Mutating a nanobody against a bacterial helix-turn-helix protein

A glutamate stands out at this site, an acidic side chain on a helix just beyond a stretch rich in arginines. It belongs to the target, a bacterial HTH cro/C1-type domain-containing protein, and the binder is a nanobody (VHH). Every structure and every effect on binding described here is predicted by computation, not measured.

Target sequence: MSVPQSASPAGPPLGEQLRHWRRVRRISQLELASAAGSTPRYVSFIESGRAQPSRQMIGRLARALDVPLRERNVLLLAGGYAPAYTAEPLDSPSWTA

Starting nanobody: QVQLQESGGGLVQAGGSLRLSCAASGTISSINSMGWYRQAPGKEREFVATILGSGRTLYADSVKGRFTISRDNAKNTVYLQMNSLKPEDTAVYYCAVNLDIDKDEYYWGQGTQVTVSS

Computed backbone of the complex, before any changes:
Amino acid sequence: MSVPQSASPAGPPLGEQLRHWRRVRRISQLELASAAGSTPRYVSFIESGRAQPSRQMIGRLARALDVPLRERNVLLLAGGYAPAYTAEPLDSPSWTA
Amino acid sequence: QVQLQESGGGLVQAGGSLRLSCAASGTISSINSMGWYRQAPGKEREFVATILGSGRTLYADSVKGRFTISRDNAKNTVYLQMNSLKPEDTAVYYCAVNLDIDKDEYYWGQGTQVTVSS
Repeated sequence: MSVPQSASPAGPPLGEQLRHWRRVRRISQLELASAAGSTPRYVSFIESGRAQPSRQMIGRLARALDVPLRERNVLLLAGGYAPAYTAEPLDSPSWTA
Repeated sequence: QVQLQESGGGLVQAGGSLRLSCAASGTISSINSMGWYRQAPGKEREFVATILGSGRTLYADSVKGRFTISRDNAKNTVYLQMNSLKPEDTAVYYCAVNLDIDKDEYYWGQGTQVTVSS
């Protein structure tokens, strides 16, 4: 008896959520981009919804913002990706132990 | 208006150490973050390190374990302790201060030359 998998219909767009975390952490776009291996222009495009980041980029941004693991899944879902931190790791299978 | 005074640059042999300082003064209500960037001849300016108001530090991979950033909030001063220096660390080092996380409002120092000889 499984419930259909669906994205939360009420969640804010990914870019708005990332901007919110950045403001909570008091990190500038330049600092966030630097820590995530990106550019301030690309971060600005993501926040305004003008770019769709990869799953890996969302992960790097969330790590740079020190987003709690449970909340990182919310960001992944907002970006159109499956959760990573409550089901199965997406980056490396060698982490298991 | 924010004014930045950098010091501590110079010539040092590979394996040596330098400590950069940058004091911020002027009309400052608050400082969100203070950091260091560098530019080698013919290259783009690149990130080195930043320290946030929370005390959290961020480093470029190329300097992790060798450089340490710290700040003295009472003096509005940021420091960069550079150990195990390599010739590829040769660059002009710029202090950067961010006052507003939502705007491109960075203030930059004049730069201080760090030269690492082999």

Numbering runs sequentially along each chain, without an antibody scheme. In the starting model, binder S33 and T50 hydrogen-bond to target E31, while binder Y37 and Y106 lie against target L30. The binder's CDR3 also reaches the target's arginines through I101 and D102. Each mutant is built on, and compared with, the best design so far, called the reference.

Q: What does D102->E, in the binder's CDR3, do?

A: It makes no predicted difference, and the reference stays. Both side chains form salt bridges with target R19 and R23 and rest against R23. These arginines are long and flexible, so they can probably meet a carboxylate at either reach.

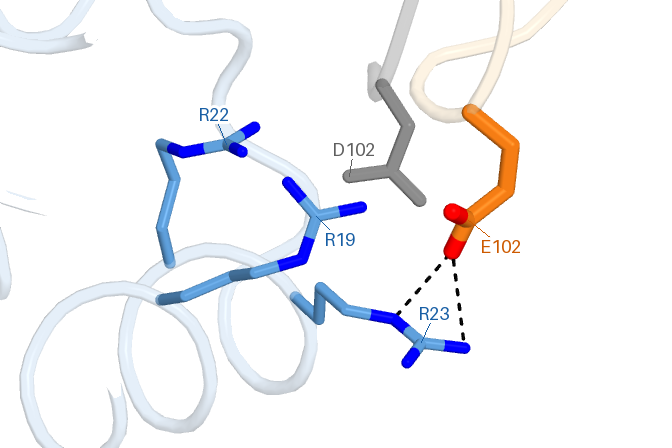
D102->E beside target R19, R22 and R23, with the old side chain gray, the new one orange and target residues blue. Throughout, dashed lines are the polar contacts of just the one model drawn; the description keeps to bonds found in a majority of the models.

Q: How does the CDR3 mutation Y106->H fare?

A: This is a predicted gain, and the mutant becomes the reference. Histidine keeps the tyrosine's hydrogen bond to target S28 and its packing on target L30. It no longer packs against S28, and binder I101 loses touch with target I27. With nothing added, the contacts do not explain the improvement.

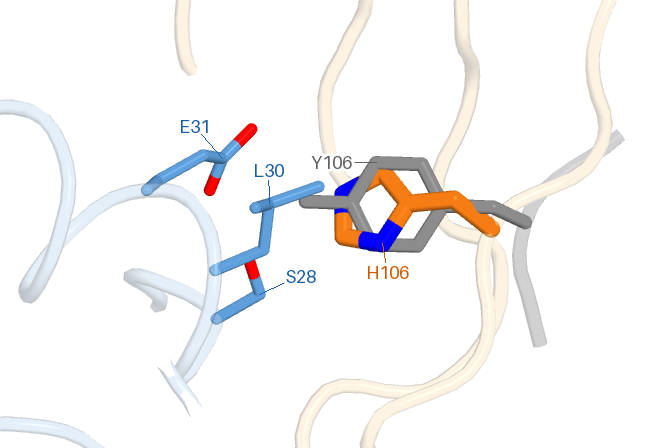
Y106->H with target S28, L30 and E31.

Q: What follows from I101->Y, also in CDR3?

A: A gain is predicted, so Y101 joins H106 in the reference. Like isoleucine, tyrosine hydrogen-bonds through its backbone to target R22 and lies against target R23 and R26, but it also reaches target I27. A broad ring may suit this surface of arginine stems and a hydrophobic side chain. The gain comes even though binder D102 loses its salt bridge to target R23.

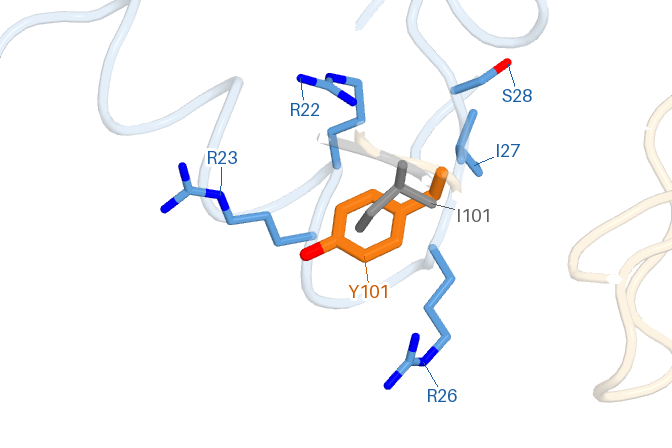
I101->Y with target R22, R23, R26, I27 and S28.

Q: What happens with N98->K, near the start of CDR3?

A: The result is a large predicted loss, and the mutation is dropped. Asparagine only grazes target S28 and E31. Lysine might seem a natural partner for that glutamate, but the mutant has no reliable modelled placement on the target, so there are no new contacts to interpret.

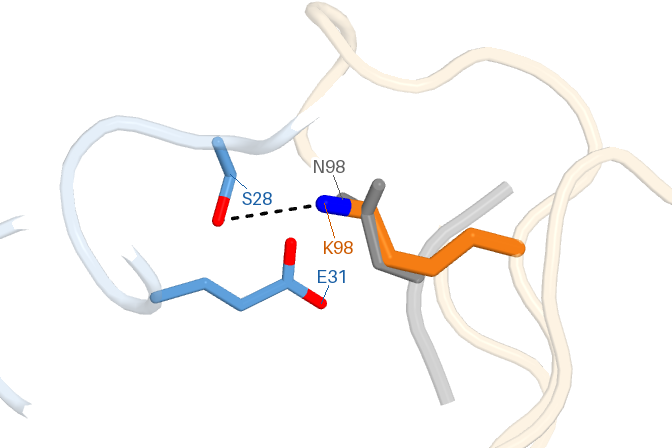
N98->K with target S28 and E31.

Q: How does S33->D, in CDR1, compare with the reference?

A: It brings a predicted loss and is not kept. Serine hydrogen-bonds to target E31, whereas aspartate puts a negative charge near it and contacts target S28 and L30 instead. The nanobody shifts, plausibly through repulsion, and binder Y37 meets target S38, T39 and P40. Meanwhile binder N32, T50 and R56 lose their hydrogen bonds to target R26, E31 and A64, respectively.

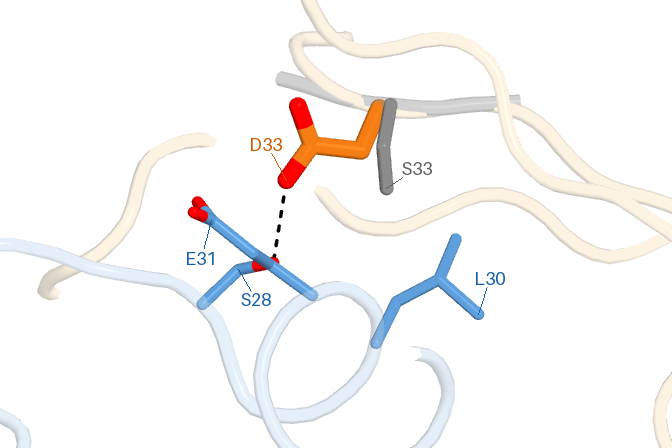
S33->D with target S28, L30 and E31, the old binder laid onto the new pose.

Q: What is the effect of R56->T in CDR2?

A: A loss is predicted, so R56 stays. The arginine hydrogen-bonds to the backbone of target A64 and lies against target D66, while threonine makes no lasting contact. Threonine is probably too short to span the gap. Those contacts appear to outweigh any cost of holding a positive charge near target R25.

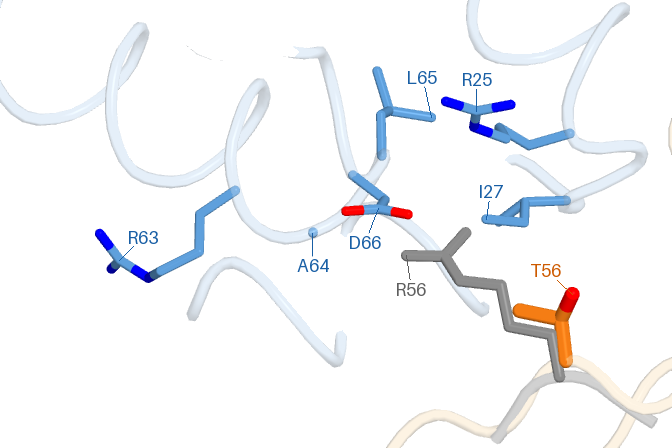
R56->T with target R25, I27, R63, A64, L65 and D66.

Q: What does N98->R do in CDR3?

A: It gives a predicted loss, and the reference is unchanged. Where asparagine hardly meets the target, arginine forms a salt bridge with target E31, hydrogen-bonds to the backbone of target R26 and packs against target I27 and S28. But binder T50 loses its hydrogen bond to E31, and binder Y101 loses its links to target R22 and I27. The new contacts seem to come at the expense of more useful ones.

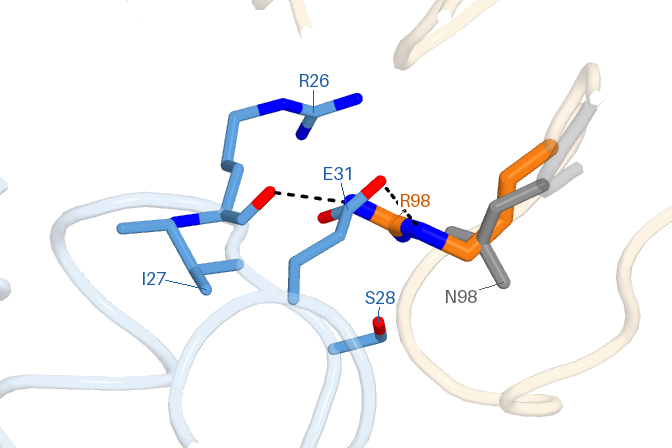
N98->R with target R26, I27, S28 and E31.

Q: How does the CDR1 mutation S33->H turn out?

A: This mutant shows a predicted loss and is set aside. Histidine lies against target E31 but hydrogen-bonds to target S28 instead. Binder Y37 leaves target L30 for E31 and S34, and binder D104 loses a hydrogen bond to the L30 backbone. Both replacements for serine give up its bond to E31, which suggests that a small hydroxyl fits this spot well.

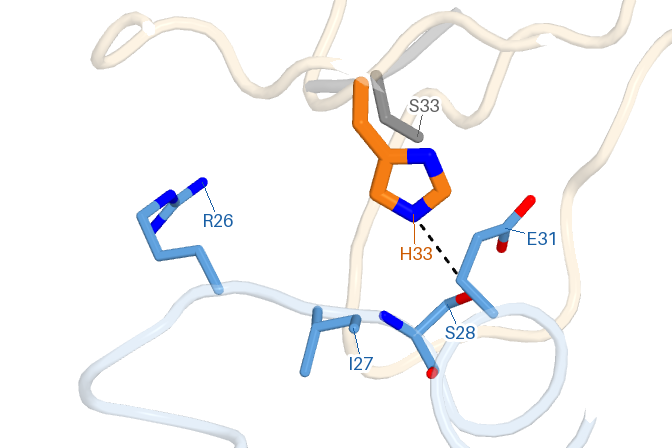
S33->H with target R26, I27, S28 and E31.

Q: What comes of Y101->F in CDR3?

A: The prediction is essentially unchanged, and Y101 remains. Phenylalanine keeps the backbone hydrogen bond to target R22 and the packing on target R23, R26 and I27. The two residues differ only by tyrosine's hydroxyl, which therefore seems to contribute little.

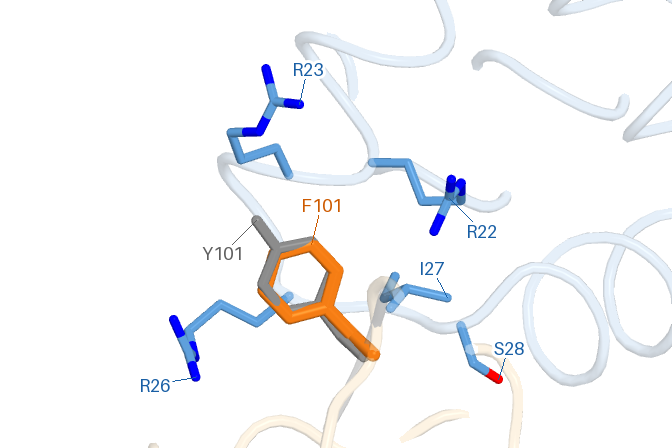
Y101->F with target R22, R23, R26, I27 and S28.

Q: What does D102->E do now that the reference carries Y101 and H106?

A: Again the predicted effect is neutral, so D102 is retained. In this background aspartate pairs with target R22, and glutamate pairs with target R23. One salt bridge replaces another, and the exact arginine partner appears unimportant.

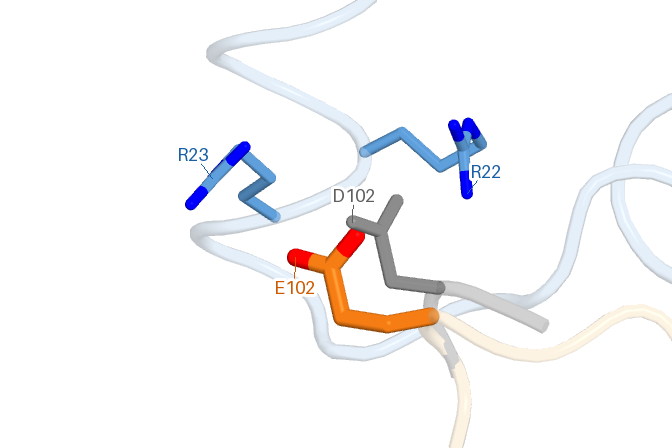
D102->E with target R22 and R23.

Q: How does T50->K, in CDR2, fare?

A: A large loss is predicted, and threonine stays. T50 both hydrogen-bonds to target E31 and packs against it. With lysine, no dependable arrangement of the complex emerges. A long side chain may fit poorly where a short one already reaches the glutamate, though there are no contacts to confirm this.

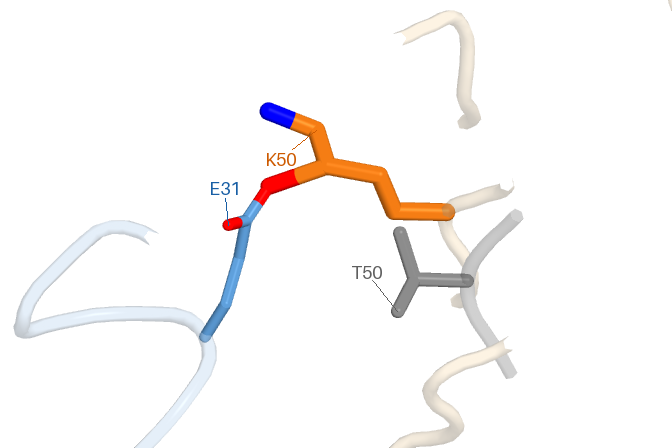
T50->K with target E31.

Q: What is the outcome of Y101->P in CDR3?

A: It is neither a predicted gain nor a loss, and the reference keeps tyrosine. Proline preserves the backbone hydrogen bond to target R22 and the packing on target R26 and I27. It gives up target R23, which regains a salt bridge with binder D102. An aromatic ring thus seems optional: tyrosine, phenylalanine and proline all touch I27, which isoleucine was not doing when it was replaced.

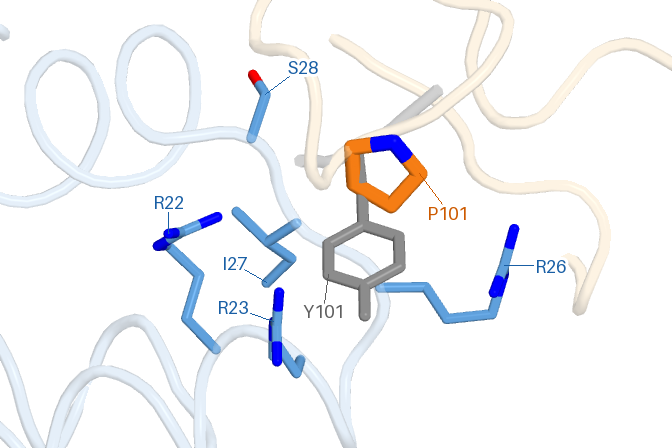
Y101->P with target R22, R23, R26, I27 and S28.

Q: What about T50->R in CDR2?

A: The mutation causes a predicted loss and is not carried forward. Arginine still packs on target E31 and turns threonine's hydrogen bond into a salt bridge. However, binder Y37 trades its packing on target L30 for a hydrogen bond to target S34, and binder D104 lets go of the L30 backbone. As with lysine, the extra length may be hard to accommodate despite the complementary charge.

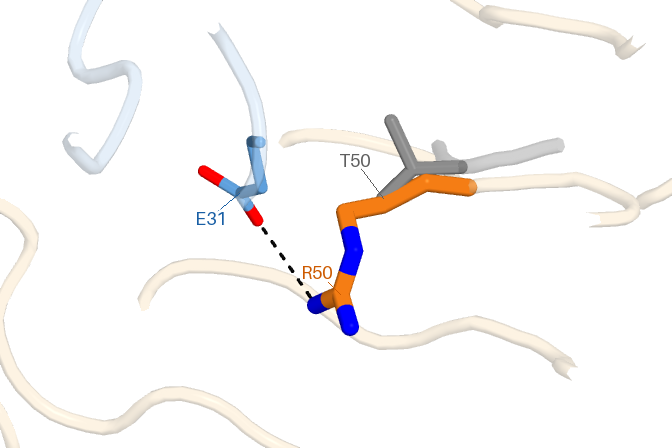
T50->R with target E31.

Q: How does N98->T change the picture in CDR3?

A: It leads to a predicted loss, so N98 remains. Threonine, like asparagine, only brushes target S28 and E31. Elsewhere binder Y101 gains contact with S28 and binder D102 with target R23, while binder D104 loses its bond to the target L30 backbone. These changes offer no clear explanation. Since lysine, arginine and threonine all do worse, asparagine may help to shape the loop.

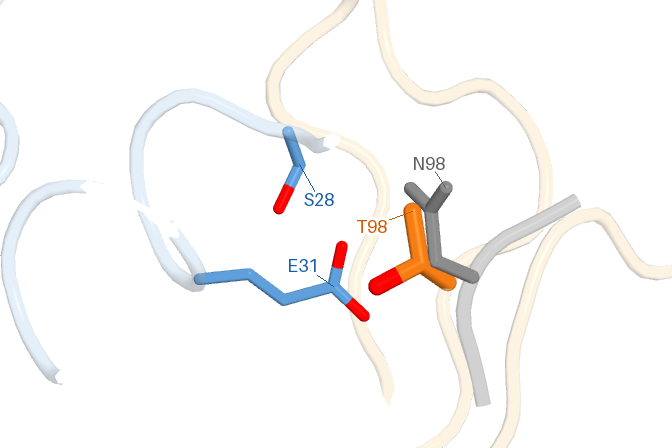
N98->T with target S28 and E31.

Q: What results from D104->V in CDR3?

A: The outcome is a predicted loss, and aspartate is kept. D104 hydrogen-bonds to the backbone of target L30, while valine has no persistent contact with the target. A nonpolar side chain cannot make that bond, and it apparently finds no packing to compensate.

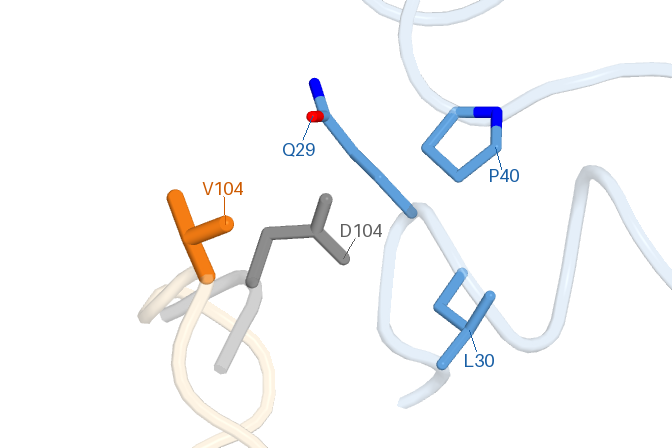
D104->V with target Q29, L30 and P40.

Q: How does H106->W, in CDR3, compare with the reference?

A: It yields a predicted gain and becomes the new reference. Histidine by now packs only on target L30, whereas tryptophan covers both L30 and target E31. Its broad double ring plausibly buries more of the leucine and of the glutamate's stem, although size alone cannot explain why histidine beat tyrosine. Binder D104 loses its bond to the L30 backbone, so that bond is evidently not essential in this design.

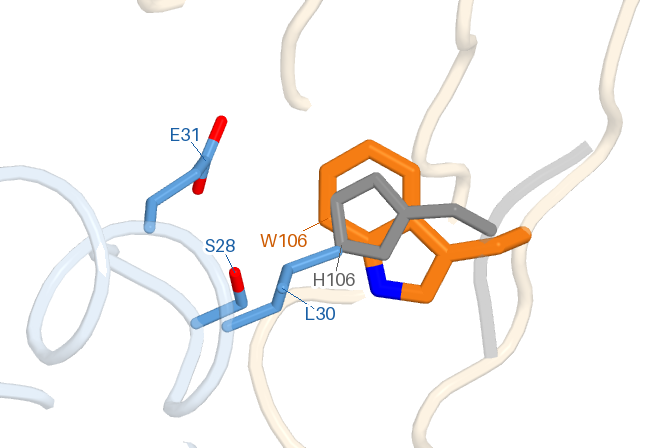
H106->W with target S28, L30 and E31.

This mutant is the best design overall. It differs from the start by I101->Y and Y106->W, the latter reached through histidine. Together they give a large predicted gain over the starting nanobody, with moderate confidence in the modelled interface.

Final nanobody: QVQLQESGGGLVQAGGSLRLSCAASGTISSINSMGWYRQAPGKEREFVATILGSGRTLYADSVKGRFTISRDNAKNTVYLQMNSLKPEDTAVYYCAVNLDYDKDEWYWGQGTQVTVSS

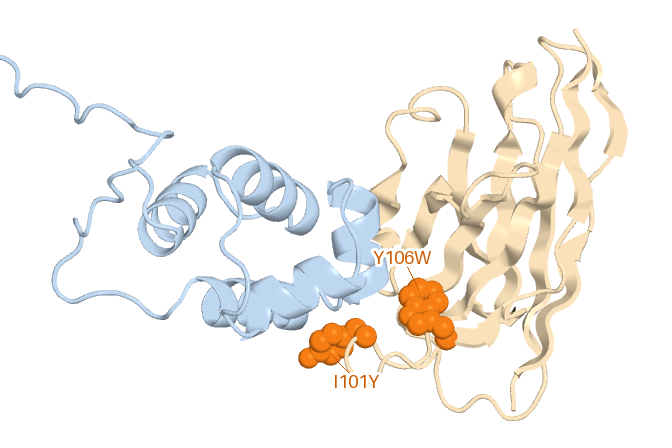
The whole final complex, with the target pale blue, the binder pale orange and the side chains that differ from the start as orange spheres.

What this target wants, as far as the predictions go, is nonpolar cover for L30 and short polar partners for E31. They favor tryptophan at binder position 106, which joins framework Y37 and W108 around target L30, and the hydroxyls of binder S33 and T50 at target E31. Binder position 101 does well with tyrosine, phenylalanine or proline against target R26 and I27, and position 102 accepts either acidic residue beside the target's arginines. The predictions also favor keeping binder R56 for its reach to target A64 and D66, along with N98 and, at least alongside H106, D104.

They disfavor lysine or arginine at binder positions 50 and 98, aspartate or histidine at 33, threonine at 56 or 98, and valine at 104. Above all, they argue against aiming a long positive side chain at target E31: even where the salt bridge forms, neighboring contacts are lost and predicted binding is weaker.